Fitting a nanobody to an inclusion body protein from Marinilabiliaceae

A strand-borne phenylalanine marks the binding site on this target, an inclusion body protein from Marinilabiliaceae, or possibly one domain of it. Around it are strands carrying leucine and isoleucine, and loops carrying aspartate and lysine. The structures and binding effects described here all come from a prediction model, so they are presumably sensible estimates, but none has been measured.

The target sequence: MKKTIAIYVDTDSMIRFFKDDPAYGTGNKPYNADSFYSMDAPEVLFRGQHILQLEANCQYKIELKASSGKLQLTPIKYDKSFSKAPEGDMIFSMISDKTPTLEEWGQIIDLKNTKYEYTVDGLLLVKQGADGFFSVNTVQKITCFKNLKYSFLFKIAGTDKIGFIDPFISNRSEDDGKD

The starting nanobody: QVQLQESGGGLVQAGGSLRLSCAASERTLSRKPMGWFRQGPGKEREFAAAISWSGAYTYYADSVKGRFTISRDNDKNTVYLQMNSLKPDDTAVYYCAARRNPLPFYVEDEDEYNYWGQGTQVTVSS

In silico complex, binder last:
Amino acid sequence: MKKTIAIYVDTDSMIRFFKDDPAYGTGNKPYNADSFYSMDAPEVLFRGQHILQLEANCQYKIELKASSGKLQLTPIKYDKSFSKAPEGDMIFSMISDKTPTLEEWGQIIDLKNTKYEYTVDGLLLVKQGADGFFSVNTVQKITCFKNLKYSFLFKIAGTDKIGFIDPFISNRSEDDGKD
Amino acid sequence: QVQLQESGGGLVQAGGSLRLSCAASERTLSRKPMGWFRQGPGKEREFAAAISWSGAYTYYADSVKGRFTISRDNDKNTVYLQMNSLKPDDTAVYYCAARRNPLPFYVEDEDEYNYWGQGTQVTVSS
């Protein structure tokens, strides 16, 4: 099925929290916005944070935007130079004892129908479309993985500052949803 | 269980070189980002260098840039720290460490590292 999800960052509150510390907001130490985001997806709360639930055989359209409407953000490309290129990446990662292979990513994401890049360090990057959405298609039957995460990098309008979110993903409601 | 073991420390004269090695006990752990930290006499432990799993990305503290080189050999499950132009201020216990998170943020923060070796002493005489 098709699902549209909006992820909101409270950029005003994030900037207020970090404003006086010049060590943050760089590519190496981006503003950590994990306490300042929400989703337009009711009933996707776990331990006070909105969790992205990936269901099998779905076509997701995901967008990242500012919640306040005053300080805008732009998703940016993930690269080591932090080029701040405006066509961003939705970054999939696993917190595990080993880096996932592309074949293992293919047990979750329908790689044939998703525009992606797989990095030398095992990240799966889903490219932002011209419509501003990140299109993520899931496979017909998902193999469960623990510690699956997604991330966005974004630039704060009118500044040279970078922020990010790095939330968990659930693809197993019985085990991960309860903890 | 992950075990990291440093080797290659010792006594060296100022201006000299040493190469430290960090071997991991399990082959699958060669797929982790790695770092080197050091603790000098009476000082807090500080970041020296880090390397991504692939080896494609490296990071250095300003105090060691241009003198130290981090590298890895994933076939041998080993990370190296080549230390050139050594100074007495480089005297420290050197620790290797590994992290689970592949994203390259906050690599200088020791709290991002999940596994630690026991350390190897480097002493640089004047």

Residues are numbered sequentially along each chain, not by an antibody scheme. At the start, the nanobody's CDR1 loop lies near target Asp97, CDR2 meets Asp121, and CDR3 reaches the phenylalanine, Phe164. Every mutation is in the nanobody, and each mutant is made from and compared with the current lead, initially the starting design.

What happens with Arg31→Thr in CDR1 and Phe105→Ile in CDR3? The pair is predicted to strengthen binding, and this mutant becomes the current lead. Arg31 hydrogen-bonds to target Thr99, whereas threonine bonds to the backbone of Asp97 and rests against Lys98. Ile105 keeps the phenylalanine's nonpolar partners, target Pro30, Phe82, Leu153 and Phe164, while neighbouring Leu103 now reaches Phe164 too. A smaller side chain may let the loop settle better, though either mutation could account for the gain.

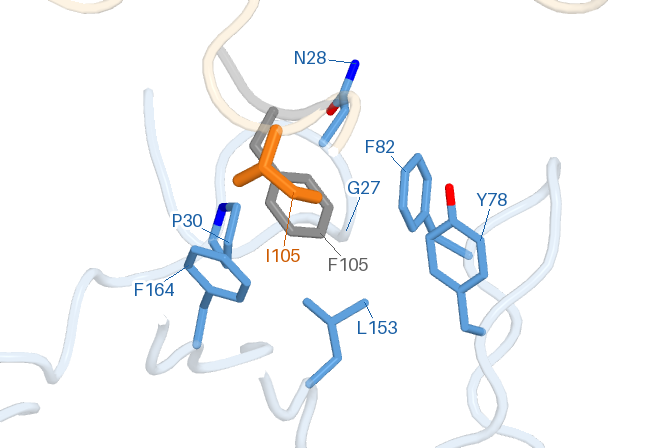
Phe105→Ile near target Pro30, Phe82, Leu153 and Phe164, with the old side chain in gray, the new one in orange and target residues in blue. Here and below, any dashes link polar atoms that lie close in one sampled model; some don't hold up in repeat predictions, and the text doesn't count them.

How does Ser54→Arg in CDR2 fare alongside Leu103→Ser in CDR3? The mutant is a far poorer predicted binder. Ser54 hydrogen-bonds to target Asp121 and Leu103 lies against Leu123 and Phe164, but the model cannot place the mutant reliably. Serine offers little to a greasy surface, and arginine may be awkward at 54; the two effects cannot be separated.

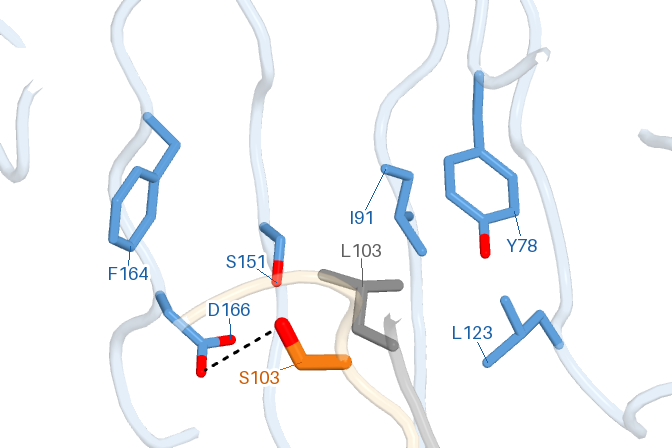
Leu103→Ser, with target Tyr78, Ile91, Leu123 and Phe164.

What does Tyr106→Arg do in CDR3? It is predicted to weaken binding greatly. The tyrosine touches target Tyr24, Lys29, Pro30 and Phe164 and hydrogen-bonds to the backbone of Asn28, Pro30 and Asn32. Arginine retains only Phe164, and nanobody Leu103 and Ile105 also lose contacts. A flexible, charged chain probably cannot replace a flat ring here, especially beside a lysine.

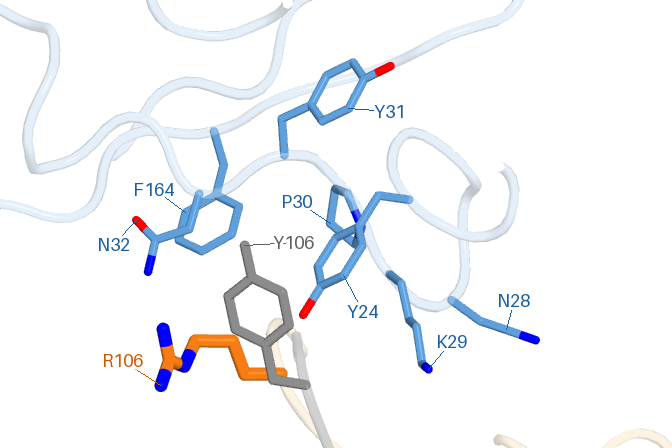
Tyr106→Arg among target Tyr24, Asn28, Lys29, Pro30 and Phe164.

What follows from Ser52→Tyr, Trp53→His and Ala56→His, all in CDR2? The mutant underperforms in silico. Ser52's hydrogen bond to target Asp121 gives way to a glancing tyrosine contact. His53 touches Val120 and Asp121 but lacks the tryptophan's backbone bond to Asp121, and His56 finds no lasting partner where alanine grazed Val120. Weaker hydrogen bonding around the aspartate is a plausible cause.

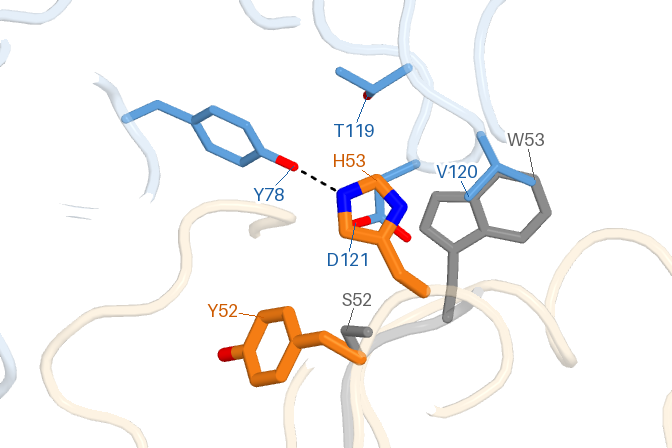
Trp53→His and Ser52→Tyr near target Val120 and Asp121, with the old binder laid onto the new pose.

Where does Pro102→Glu in CDR3 leave the design? It is much less likely to bind, by the model. Proline rests against target Ser93 and Leu123, and with glutamate no dependable pose emerges. A negative charge is presumably unwelcome beside that leucine and close to target Asp121.

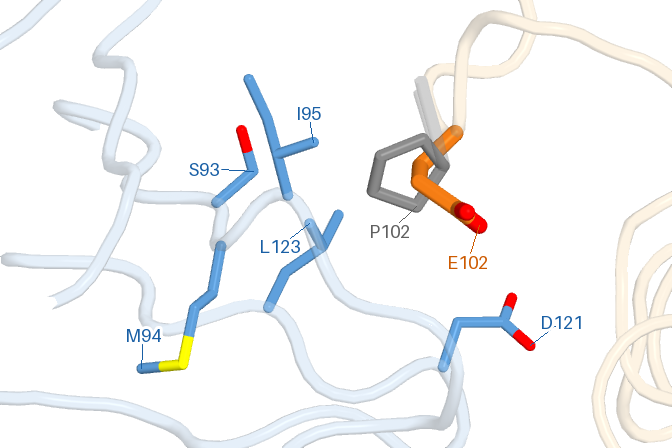
Pro102→Glu, with target Ser93, Asp121 and Leu123.

And Pro102→Phe combined with Leu103→Glu? This mutant scores far below the current lead. The original CDR3 pair covers target Ser93, Leu123 and Phe164, while the replacement yields no trustworthy complex. Burying glutamate against nonpolar side chains would be costly, and the new ring may not fit, but neither is tested alone.

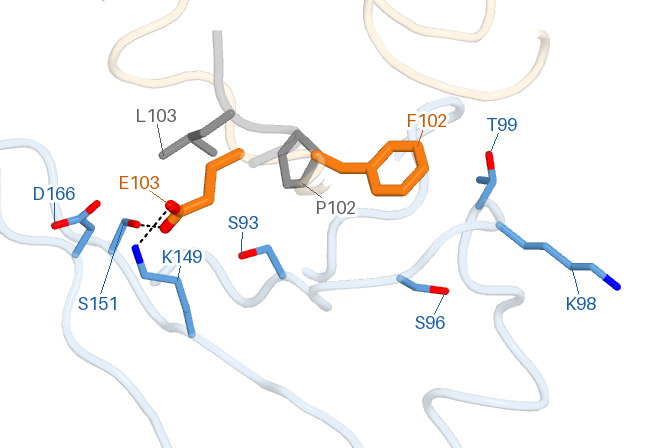
Leu103→Glu and Pro102→Phe, with target Ser93, Lys149, Ser151 and Asp166.

What is the effect of Pro104→Phe in CDR3? The mutant is a better predicted binder and takes over as the current lead. Proline simply leans on target Tyr78, whereas Phe104 hydrogen-bonds to it through its own backbone. Proline has no backbone NH and restricts a loop's shape, so the benefit may owe more to the freed main chain than to the ring. In CDR1, Lys32 trades its salt bridge with target Asp97 for a bond to the backbone of Ser96.

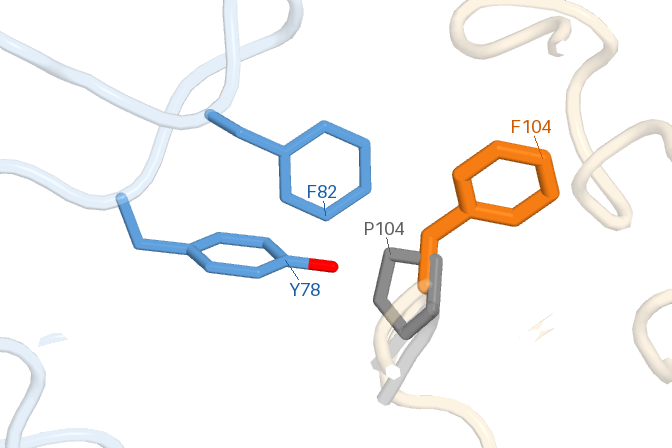
Pro104→Phe beside target Tyr78 and Phe82.

How does Tyr106→Phe compare? Predicted binding is essentially unchanged, and the current lead keeps its tyrosine. Phenylalanine preserves the main-chain bond with target Asn28 and the contacts with Lys29, Pro30 and Phe164. The bond to the backbone of Pro30 disappears, as does nanobody Tyr115's bond to target Asp97. Taken with the arginine result, this suggests that the ring matters more than its hydroxyl.

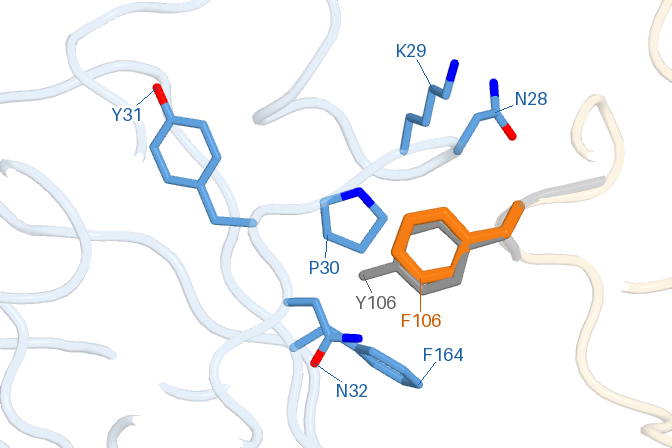
Tyr106→Phe among target Asn28, Lys29, Pro30 and Phe164.

What comes of Tyr57→Ile in CDR2 with Ile105→Phe and Tyr115→Arg in CDR3? Together they are predicted to weaken binding sharply. Tyr57 spans target Tyr78, Asp79 and Lys80, but isoleucine reaches only Lys80. Phe105 loses the isoleucine's contact with Tyr78, and Arg115 forms no stable replacement for the tyrosine's bond to Asp97, despite its opposite charge. The damage may be spread across all of these positions.

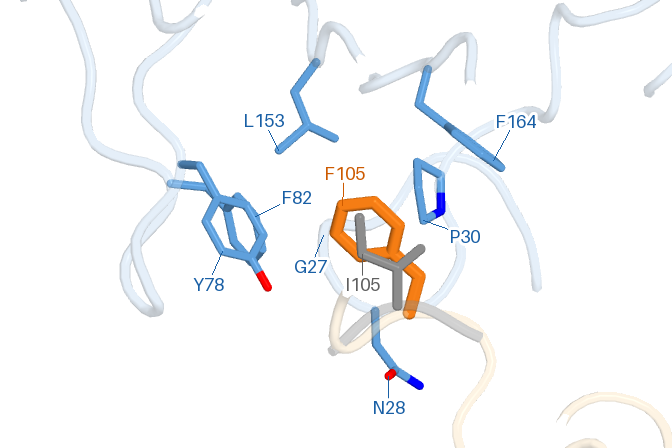
Ile105→Phe, with target Pro30, Tyr78, Leu153 and Phe164.

How do Tyr59→Asn in CDR2 and Arg100→Ile in CDR3 perform? The mutant scores about level with the current lead and is not kept. Asn59 only brushes target Asn28, against which the tyrosine rested. Ile100 stays in contact with target Ile95 but gives up arginine's salt bridge to Asp97. That bridge seems dispensable here, although new contacts from nanobody Leu103 and Tyr106 may compensate.

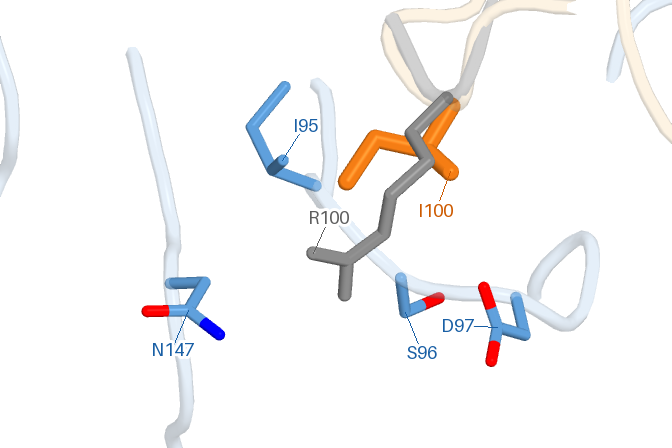
Arg100→Ile near target Ile95, Ser96 and Asp97.

What about Lys32→Asn, Trp53→Ser and Pro102→Asn, one in each CDR? This mutant outperforms the current lead in silico and replaces it. Asn32 keeps lysine's contacts with target Ser96 and Asp97. Ser53 sheds tryptophan's packing against Thr99, Val120 and Asp121 but preserves the backbone bond to Asp121. Asn102 exchanges proline's contacts with Ser93 and Leu123 for a hydrogen bond to the backbone of Asp121. Nanobody Arg100 also gains a main-chain bond with target Ser96, and Leu103 adds Tyr78 and Leu123. Compact polar residues may allow a closer approach, but the credit belongs to the set.

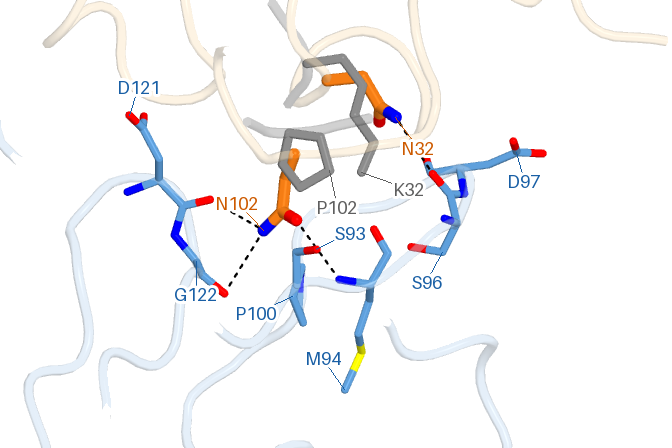
Pro102→Asn and Lys32→Asn, with target Ser93, Ser96, Asp97 and Asp121.

What if Thr31→Arg, Asn102→Pro and Ile105→Phe restore the starting residues? The result is a much poorer predicted binder. Arg31 keeps threonine's backbone bond to target Thr99 and adds packing against Lys98 and Thr99. Pro102 returns to Ser93 and Leu123 but cannot make asparagine's bond to Asp121, and Phe105 swaps Leu153 for Asn28. Nanobody Asn32, Ser52 and Ala56 lose hydrogen bonds as well, which suggests a shift across the interface.

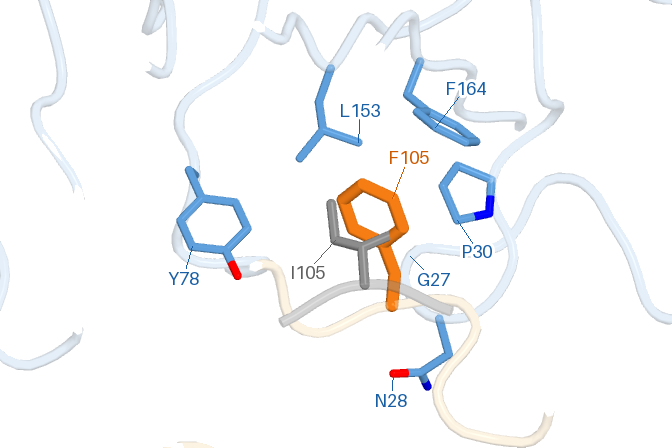
Ile105→Phe, with target Asn28, Pro30, Tyr78, Leu153 and Phe164.

How does Arg100→Val fare on its own? It scores below the current lead. Valine holds on to target Ile95 and Ser96, including the main-chain bond, but loses the salt bridge to Asp97. Isoleucine lost that bridge too, in a mutant that held level, so charge is unlikely to be the whole explanation. Valine's smaller size or the changed surroundings may matter.

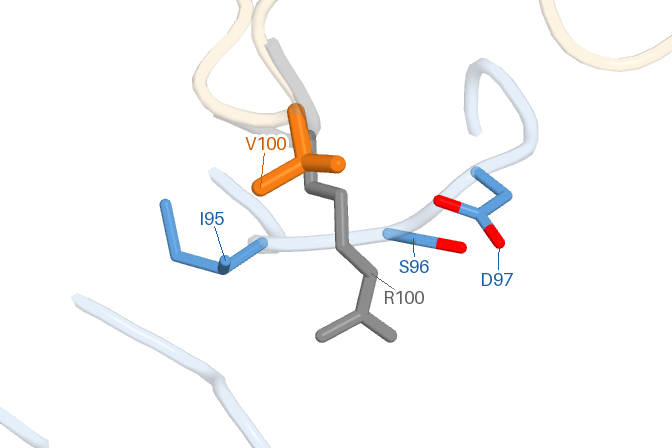
Arg100→Val near target Ile95, Ser96 and Asp97.

What do Ser53→Gly, Asn101→Tyr and Asn102→Asp bring? By the model, they make binding far less likely. Gly53 retains the backbone bond to target Asp121. In CDR3, however, Tyr101 leaves the asparagine's partner, Ile95, and only skims Lys149, while Asp102 loses the bond to the backbone of Asp121. Aspartate resembles asparagine in shape but lacks its donor amide. This echoes the glutamate result at 102, although the other mutations may contribute.

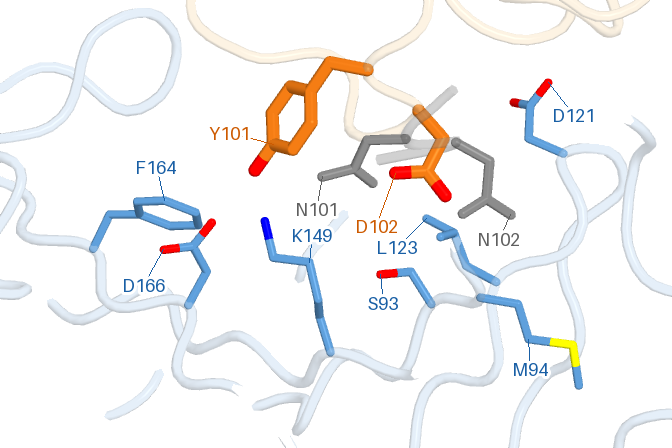
Asn102→Asp and Asn101→Tyr, with target Ser93, Asp121, Leu123 and Lys149.

What does Ser54→Asn do in CDR2? It is predicted to weaken binding substantially. Asparagine keeps the contact with target Val120 and the backbone bond to Asp121, but replaces serine's side-chain bond to Asp121 with one to the backbone of Val120. Nanobody Leu103 also slips off target Leu123. These modest changes do not readily explain so large a drop.

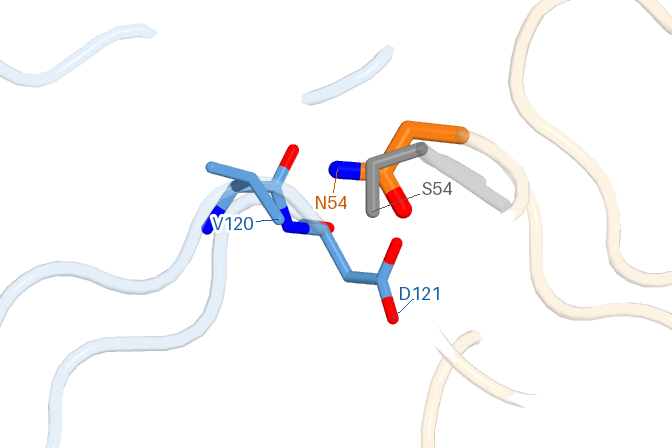
Ser54→Asn beside target Val120 and Asp121.

And Ser54→Lys at the same position? It makes little difference to predicted binding, and serine stays. Lysine likewise keeps target Val120 and the backbone bond to Asp121 while losing the side-chain bond, and no salt bridge appears. Losing that bond therefore cannot by itself explain the asparagine result. Perhaps a long, flexible chain can turn aside where a short amide cannot.

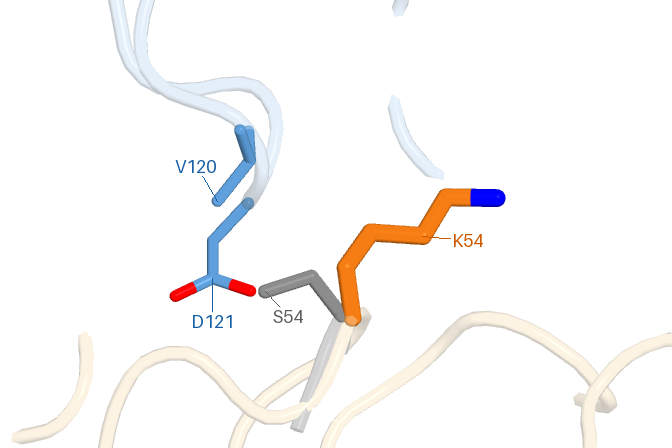
Ser54→Lys beside target Val120 and Asp121.

How does Asp109→Glu work out with Tyr115→Leu, both in CDR3? The mutant underperforms badly in silico. The longer Glu109 turns a marginal contact with target Lys29 into a salt bridge, but Leu115 loses the tyrosine's packing and hydrogen bond with Asp97. Nanobody Arg100 also lets go of target Ser96. Tyr115 may help support the loop, and the new ion pair does not offset the losses.

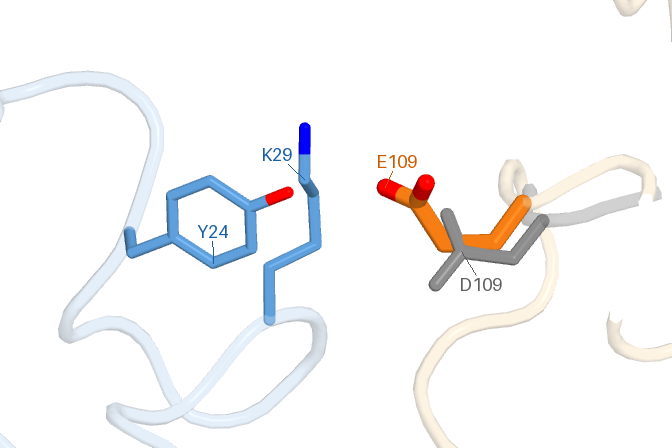
Asp109→Glu, with target Tyr24 and Lys29.

The best design overall carries Arg31→Thr, Lys32→Asn, Trp53→Ser, Pro102→Asn, Pro104→Phe and Ile in place of Phe105. It is a far better predicted binder than the starting nanobody, and its interface is modelled with confidence.

Its sequence: QVQLQESGGGLVQAGGSLRLSCAASERTLSTNPMGWFRQGPGKEREFAAAISSSGAYTYYADSVKGRFTISRDNDKNTVYLQMNSLKPDDTAVYYCAARRNNLFIYVEDEDEYNYWGQGTQVTVSS

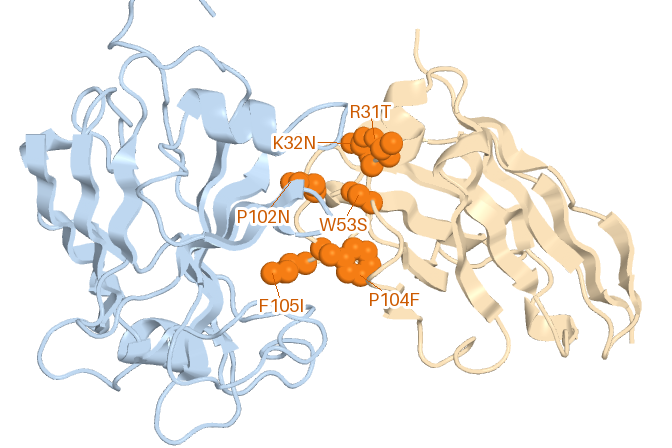
The whole final complex, with the target in pale blue, the nanobody in pale orange and the side chains that differ from the start as orange spheres.

For this target, the predictions favor a nonpolar stretch of CDR3 over Phe164 and its neighbours Pro30, Tyr78, Leu123 and Leu153. In the nanobody, that means leucine at 103, phenylalanine rather than proline at 104, and an aromatic ring at 106, either tyrosine or phenylalanine. Isoleucine is preferred at 105, though it is only ever changed alongside other residues.

Around that patch, the model favors compact polar residues that make hydrogen bonds, often involving backbone atoms. Nanobody serines at 52 to 54 and Asn102 hold target Asp121, while Thr31 and Asn32 meet the loop from Ser96 to Thr99. Arg100 and Tyr115 beside target Asp97, and Tyr57 against Lys80, appear worth keeping.

The predictions argue against an acid at nanobody position 102, arginine at 106, valine at 100 and asparagine at 54. Evidence from combined mutations also discourages polar or charged residues at 103 and a bulky ring at 52. An added salt bridge alone is no reason to expect tighter binding.